Side-chain replacements in a nanobody against translation initiation factor IF-3

Target, IF-3 from Leptospiraceae: MQKRPNPRGNPNQDKFAHIRINEQITNVASIRLVSDEGSDIVTLDEALRRAKEANLDLVEVSGDQDVHVCKLIDFGKYKFELLKKTKEAKKKQHVVTVKEIKIRPRIDNHDFEIKKRHALEFLQKGDKVKVTLRFRGREMVHSEIGMNIVNRFVEDLKEHASPEKMPVHDGKTIVVVMNPIGEKPKG

Starting nanobody (VHH): QLQLVESGGGLVQPGGSLRLSCEASGFDVFVYDMGWYRQAPGKQRELVAFILMVGITDYADSVKGRFTISRDNAKNTVYLQMNSLRPEDTAIYYCAKLKSGGGVRDGDPKDYWGKGTPVTVSS

Computed backbone of the complex, before any changes:
């Protein structure tokens, strides 16, 4: 049995200080006791008895009306989980960005697979991927090799992304931007 | 049948204000945790604000100090007062009934979300 609701003097305790629980609920003859299975109008004494039997707290959720509304919950757990989750909710929201992945015309298989894995990670986060292949010097003579590599990259990722348009050969570069497609909501 | 209907969205200039309403039917807003979320084009849905069944409120950092969540039991309605609006607030705004005792990400899917009300902030 916990003797103190907050043994460390939590600086956020004032957020919950006005909430009446258990014996703090006074001047009320009857309450509406809400649970997952419905609600009951009961006396305060009956509600407190049920709270003790269930090893839960009687928490007043509304006292502004003719009928006070209460629930049986573990108030310590409720506070802890919600404070913890509000920190998660304040985390930076994801902003769609364009991540660039650079590929050389002579990329080997191992590096090609690494680049694909990085692209997939970005696409799964909801980012766009810009694939850029740049020719150096005389590599332009074999530009078809570079286009084949870019097209293979696009094809290998087609289940996770679609190109905005076909890869474009512009000067010494081939460029395509891939948009993430149809993933399940992240939660 | 549970239903949430958002209204009050529209077009507003930067610095302007809007008040969104979320009218509930099939349950009392006062006995559940309730929240406002938004989804801008090309972005994931994100939390804006919530109000706990015990009356405690909190906000995403991006809107803190500008937005206020409240509720009116007589009208069974949750409000989002949006002041000092910015172009980055442009989104479809959704009301949600949150799971009891859960975090703000545990909102029920389709039957516990409204259809949304669009807000556009532009010159």
């Amino acid at each position: 049995m916990q003797k103190r609701p907050n043994p460390r003097g939590n600086p956020n305790q004032d957020k919950f200080a006005h909430i009446r629980i258990n014996e703090q609920i006074t001047n009320v003859a009857s309450i509406r006791l809400v649970s997952d299975e419905g609600s009951d109008i009961v006396t305060l004494d009956e509600a407190l008895r049920r709270a003790k039997e269930a090893n839960l707290d009687l928490v007043e959720v509304s006292g502004d009306q003719d009928v006070h509304v209460c629930k049986l919950i573990d108030f310590g757990k409720y506070k802890f989980e919600l404070l913890k989750k509000t920190k998660e909710a304040k985390k930076k929201q994801h902003v769609v960005t364009v991540k660039e992945i650079k590929i050389r015309p002579r990329i080997d298989n191992h590096d090609f697979e690494i680049k694909k894995r990085h692209a997939l990670e970005f696409l799964q986060k909801g980012d766009k991927v810009k694939v850029t292949l740049r020719f150096r010097g005389r590599e332009m003579v074999h530009s078809e090799i570079g286009m084949n590599i870019v097209n293979r990259f696009v094809e290998d990722l087609k289940e996770h992304a679609s190109p905005e348009k076909m890869p474009v050969h512009d000067g010494k570069t081939i460029v395509v931007v891939m948009n993430p497609i149809g993933e399940k909501p992240k939660g | 049948q549970l239903q949430l209907v958002e209204s009050g969205g529209g077009l507003v200039q930067p610095g302007g204000s809007l008040r969104l309403s979320c009218e509930a039917s099939g349950f009392d807003v006062f006995v559940y945790d309730m929240g406002w979320y938004r989804q801008a084009p090309g972005k994931q849905r994100e939390l804006v604000a919530f109000i706990l069944m015990v009356g405690i409120t909190d906000y995403a950092d991006s809107v803190k100090g500008r937005f206020t969540i409240s509720r009116d039991n007589a009208k069974n309605t949750v409000y989002l007062q949006m002041n000092s609006l910015r172009p980055e607030d442009t989104a479809i705004y959704y009301c949600a009934k949150l799971k009891s005792g859960g975090g703000v990400r545990d909102g029920d899917p389709k039957d516990y979300w409204g259809k949304g009300t669009p807000v556009t902030v532009s010159s």

The site on IF-3 spans a helical face carrying Y78, L82, T86 and A89, a neighboring patch around F16, I19 and V61, and strand residues including K71 and I73. The nanobody covers it mainly with hydrophobic CDR2 side chains, while D33 in CDR1 hydrogen bonds to target Y78. Numbering is sequential along each chain and follows no antibody scheme. All structures and outcomes are computed predictions, not measurements. Each mutant is made from the running best, initially the starting nanobody.

1. V54D puts a charge in CDR2, where valine rests against target I19 and Y78. Predicted affinity is sharply down, and V54 stays. No reliable pose emerges, but a carboxylate is probably costly to bury among these nonpolar groups.

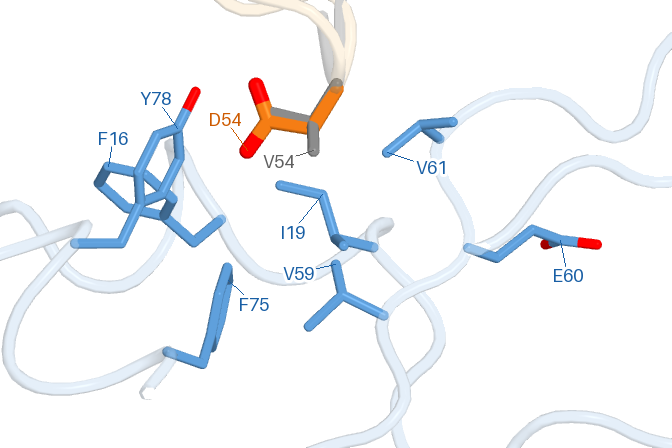
V54D laid onto the earlier pose near target I19, V61 and Y78, with the old side chain gray, the new one orange and target residues blue. Each close-up shows one of several predicted models, with close polar atoms joined by dashes; the text follows the consensus of the predictions, so the two can differ.

2. D33Y swaps the aspartate that hydrogen bonds to target Y78 for an aromatic residue. This badly hurts modelled binding and is dropped. The pose is uncertain; loss of the bond, perhaps with crowding, is a plausible cause.

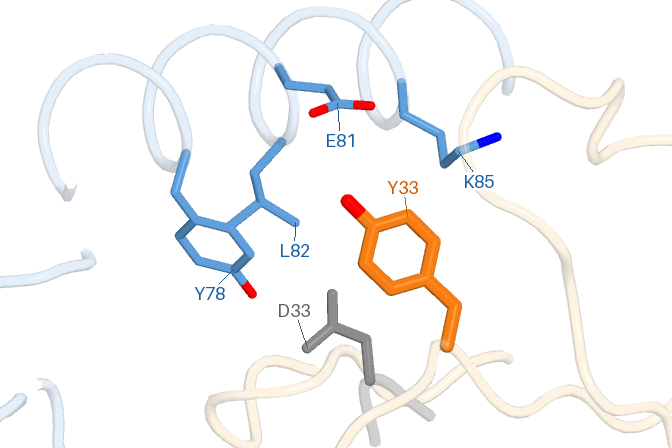
D33Y beside target Y78, E81, L82 and K85.

3. R105L replaces a CDR3 arginine that grazes target E88. It yields a binder predicted to match the running best and is not kept. In a shifted pose, leucine meets target Q93, apparently trading one peripheral contact for another.

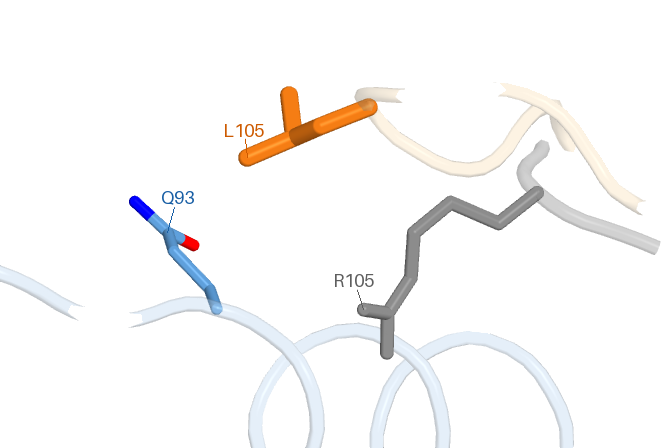
R105L near target Q93, with the old binder laid onto the new pose.

4. I56V shortens a CDR2 side chain lying against target K15, F16 and I19. The mutant is expected to attach about as firmly, so I56 stays. The pose moves, valine contacts target F16 and L82, and binder V104 leaves target A89. A smaller hydrophobic residue seems adequate here.

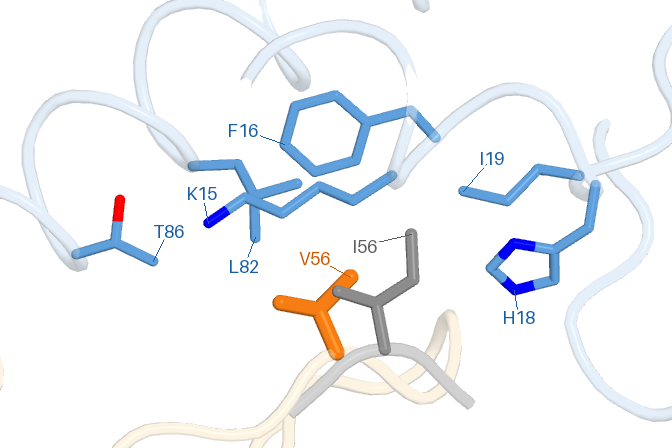
I56V among target K15, F16, I19 and L82.

5. D33V puts a small nonpolar residue in place of the hydrogen-bond partner of target Y78. Predicted affinity is down, and D33 stays. There is no dependable pose, but the cost of both valine and tyrosine suggests that aspartate's polar contact matters beyond its size.

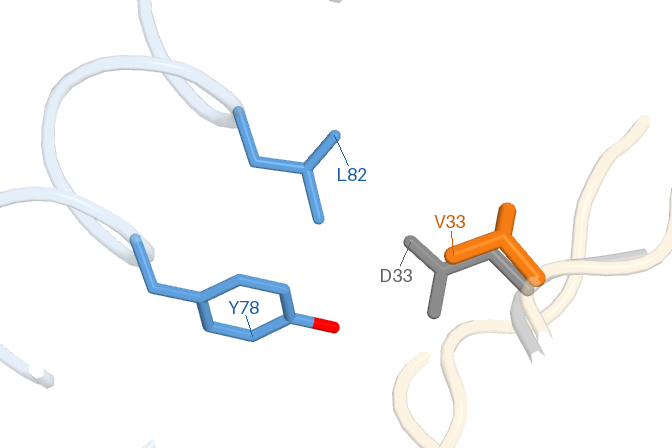
D33V laid onto the earlier pose beside target Y78 and L82.

6. V104T introduces a hydroxyl in CDR3, where valine contacts target A89. It helps modelled binding and becomes the running best. The pose shifts, leaving threonine only brushing target D36 and L72; these contacts do not explain the gain.

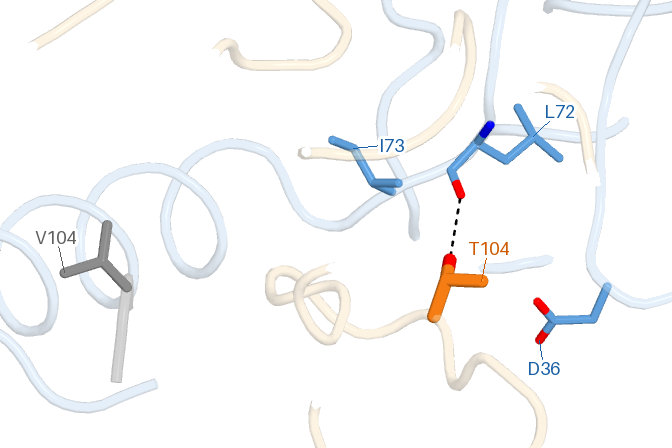
V104T near target D36, L72 and I73, with the old binder laid onto the new pose.

7. K110Q neutralizes a CDR3 lysine with no consistent target contact. It yields a binder of equivalent predicted affinity and is set aside. Although the pose moves, glutamine also finds no steady partner, which probably accounts for the tie.

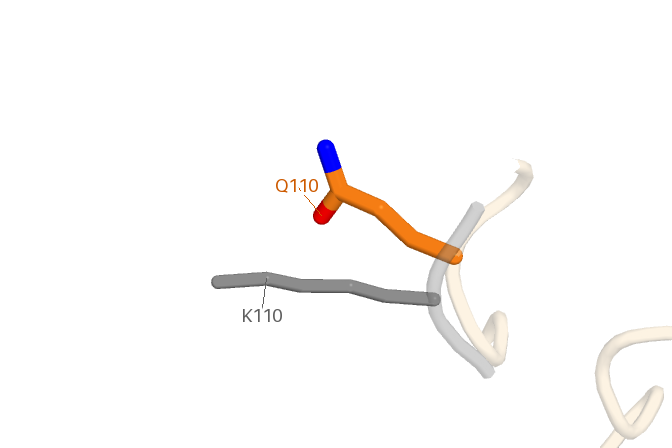
K110Q, with the old binder laid onto the new pose and no target residue close enough to draw.

8. G102A adds a methyl group where CDR3 skims target I73, Y78 and E81. The mutant is expected to hold with equal firmness, and G102 stays. In an altered pose, binder A102, T104 and R105 meet target L82, K85 and K92, respectively, and binder K64 leaves the like charge of target K90. The rearrangement brings no evident net benefit.

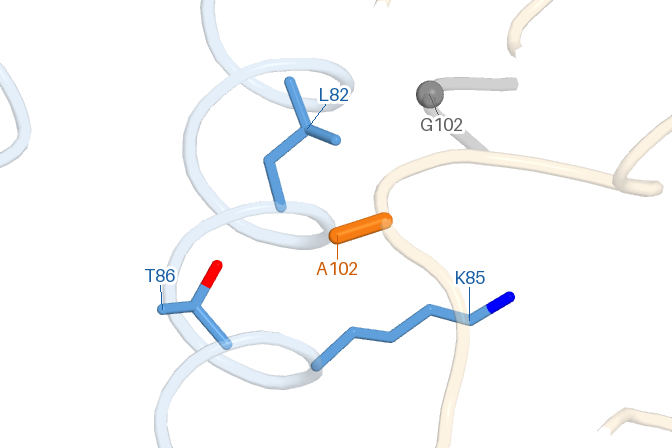
G102A near target L82, K85 and T86, with the old binder laid onto the new pose.

9. D58L+G102N changes two lightly engaged residues: D58 in CDR2, near target K15 and T86, and G102, near target I73, Y78 and E81. Predicted affinity is flat, and neither is kept. Leucine settles against target K15, L82 and T86, asparagine makes only glancing contacts, and binder K64 again leaves target K90. The added packing may merely offset the loss of an acid near target K15.

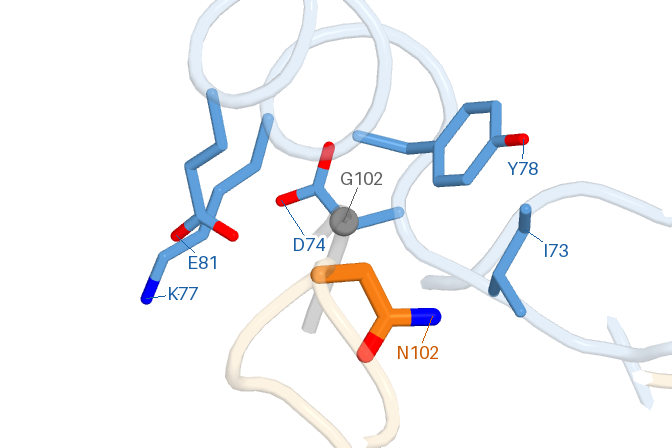
G102N beside target I73, D74, K77, Y78 and E81.

10. F30I+V31L alters CDR1, where F30 contacts target S62, and V31 contacts target V34 and bonds through its backbone to target K71. The pair neither helps nor hurts modelled binding and is not retained. The pose shifts; leucine preserves both V31 contacts, while isoleucine only grazes target V61 and S62. The ring at position 30 appears dispensable in this pairing.

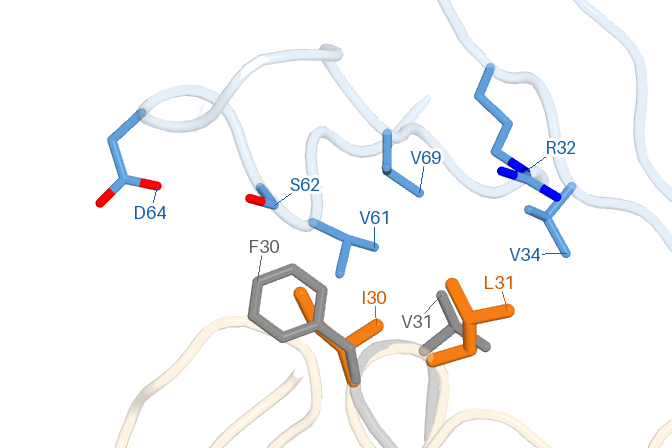
F30I+V31L near target V34, V61, S62 and V69.

11. S100L enlarges a CDR3 serine that just reaches target E81. It yields a predicted tighter binder, the new running best. Leucine lies against target Y78, L82 and K85, and binder D111 gains a salt bridge to that lysine. Covering the helix's nonpolar surface, with a charge pair alongside, likely explains the gain.

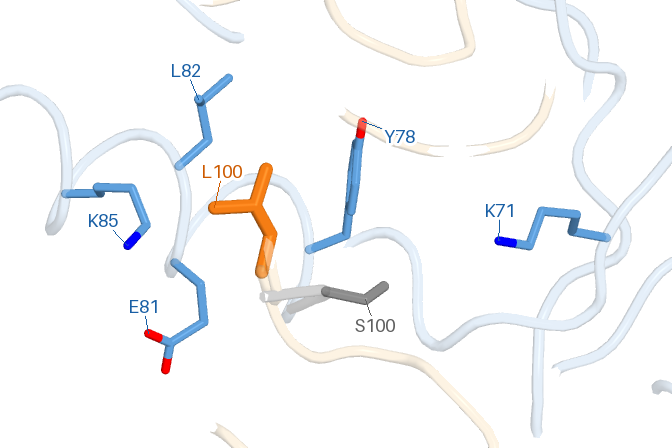
S100L beside target Y78, E81, L82 and K85.

12. D33F+M53T replaces the aspartate bonded to target Y78 and a CDR2 methionine contacting target V61, K71 and Y78. The mutant is expected to attach far less firmly and is discarded. No trustworthy pose is available. Losing the hydrogen bond and shortening residue 53 could both contribute.

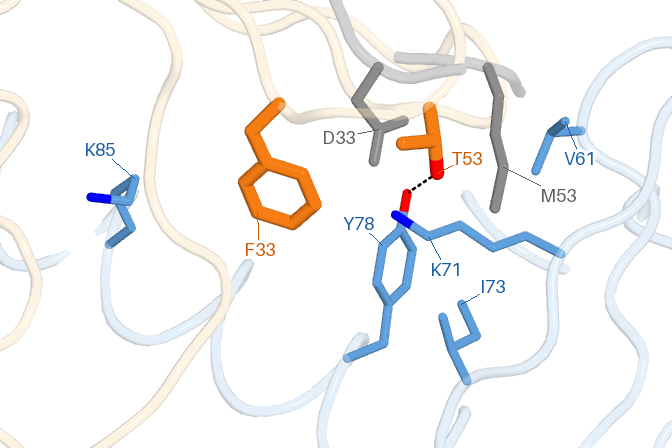
D33F+M53T near target V61, K71, I73, Y78 and K85.

13. Y32G+M53F removes a CDR1 ring that brushes target D36 and K71, and replaces the methionine against target V61, K71 and Y78. Predicted affinity is up, and both replacements enter the running best. In a shifted pose, F53 keeps methionine's partners, adds target V59 and I73, and bonds backbone to backbone with target S62. G32 grazes target K71, and the backbones of binder T104 and R105 bond to target D36. The phenyl ring may fill the hydrophobic patch better while glycine allows the move, but neither effect is isolated.

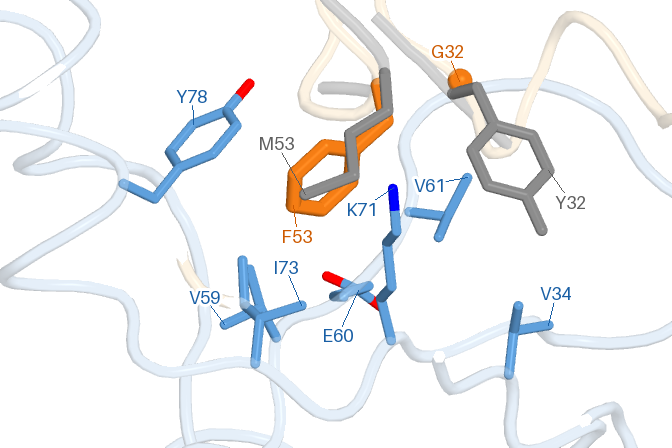
Y32G+M53F among target V59, V61, K71, I73 and Y78.

14. I56Q+L100Q makes two residues polar: I56, against target K15 and F16, and L100, against target Y78, L82 and K85. This hurts modelled binding, and the running best stands. Q56 keeps its packing and hydrogen bonds to target H18 and the K15 backbone. Q100 bonds to target K71 and contacts I73 and Y78, while binder K64 approaches target K90. The new bonds probably fail to repay the lost hydrophobic burial and the like-charge repulsion.

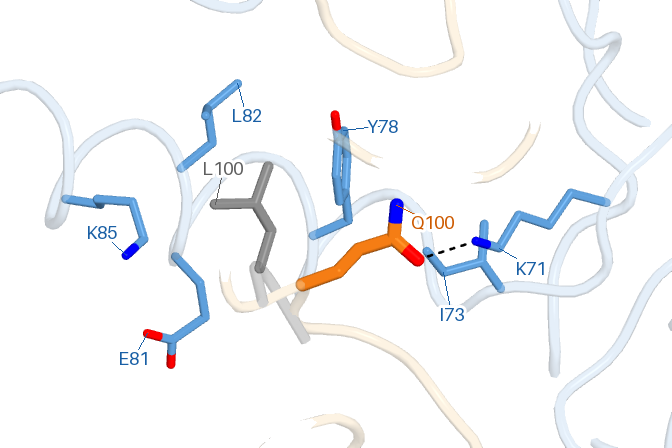
L100Q beside target K71, I73, Y78, L82 and K85.

15. R105D reverses the charge of a residue that leans on target D36 and bonds to it through the backbone. It yields a binder predicted to equal the running best, so R105 stays. Aspartate loses the packing but keeps the bond, suggesting that the side chain matters little.

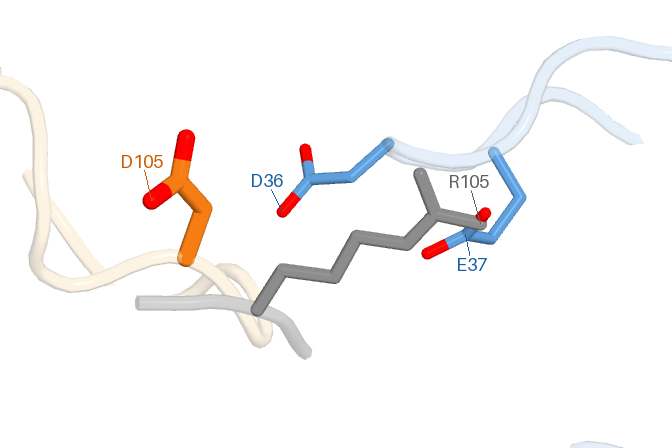
R105D near target D36 and E37.

16. V54Y places a large ring where valine contacts target F16 and I19. The mutant is expected to hold less firmly and is dropped. Tyrosine reaches target I19, V61 and S62 and bonds to the G63 backbone. The pose shifts, adding contacts with target K85 and Y78, but binder L47, F50 and F53 lose their respective links to target A89, T86 and S62. The bulk seems to displace CDR2.

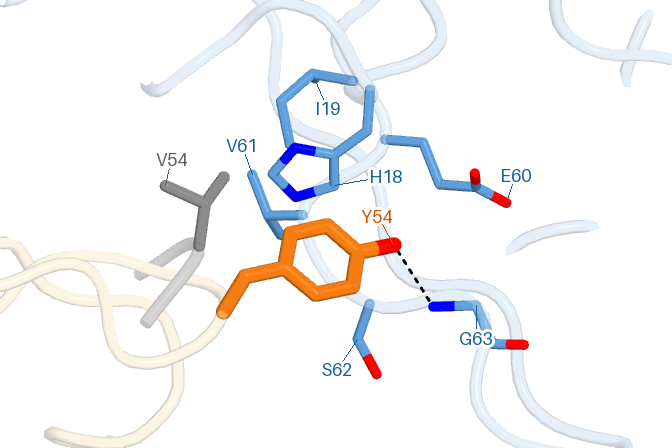
V54Y near target I19, V61, S62 and G63, with the old binder laid onto the new pose.

17. F53Y+R105T adds a hydroxyl to the ring contacting target V59, V61, K71, I73 and Y78, and replaces the arginine at target D36. Predicted affinity is steeply down, and neither is kept. Y53 loses target V59 and I73, although T105 adds a bond to target D36 and binder L100 reaches target E81. Since position 105 tolerates other replacements, a hydroxyl in the nonpolar patch is the likelier cause, though it is not tested alone.

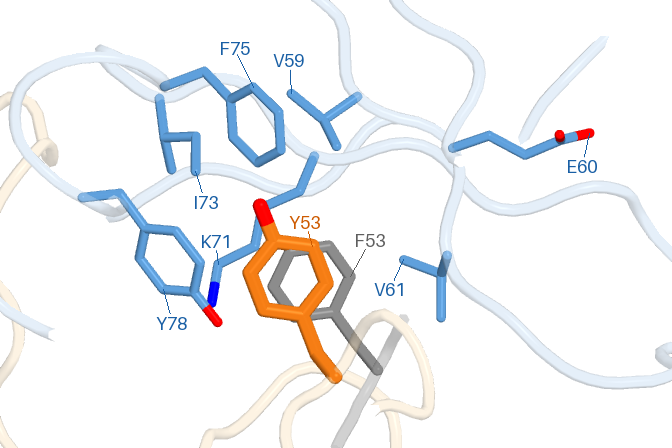
F53Y among target V59, V61, K71, I73 and Y78.

The best design overall is mutant 13, which carries Y32G+M53F+S100L+V104T relative to the start. It is predicted to bind far better than the starting nanobody, with a confidently modelled interface.

Final sequence: QLQLVESGGGLVQPGGSLRLSCEASGFDVFVGDMGWYRQAPGKQRELVAFILFVGITDYADSVKGRFTISRDNAKNTVYLQMNSLRPEDTAIYYCAKLKLGGGTRDGDPKDYWGKGTPVTVSS

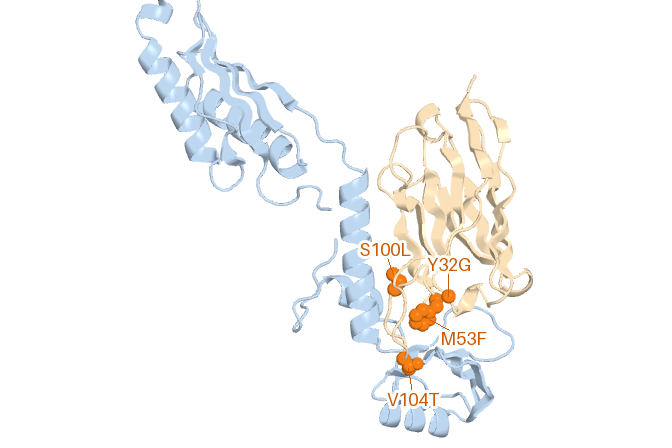
The final complex, with the target pale blue, the binder pale orange and side chains that differ from the start as orange spheres.

The predictions favor a binder that covers the surface around target Y78 with closely fitted hydrophobic side chains. These are phenylalanine at binder position 53, tested together with G32, reaching target V59, V61 and I73; leucine at 100 against the helix; a compact valine at 54 beside target F16 and I19; and isoleucine or valine at 56. Binder L47, F50 and L52 extend this packing but are not varied. Polar support comes from binder D33 bonding to target Y78, salt bridges from binder D58 and D111 to target K15 and K85, and CDR3 backbone bonds to target D36. Threonine is preferred to valine at binder position 104, while 102, 105 and 110 appear tolerant.

The predictions argue against replacing binder D33, putting an acid or a bulky ring at 54 and, on evidence from paired replacements, introducing polar groups at 53, 56 or 100, even where new hydrogen bonds form.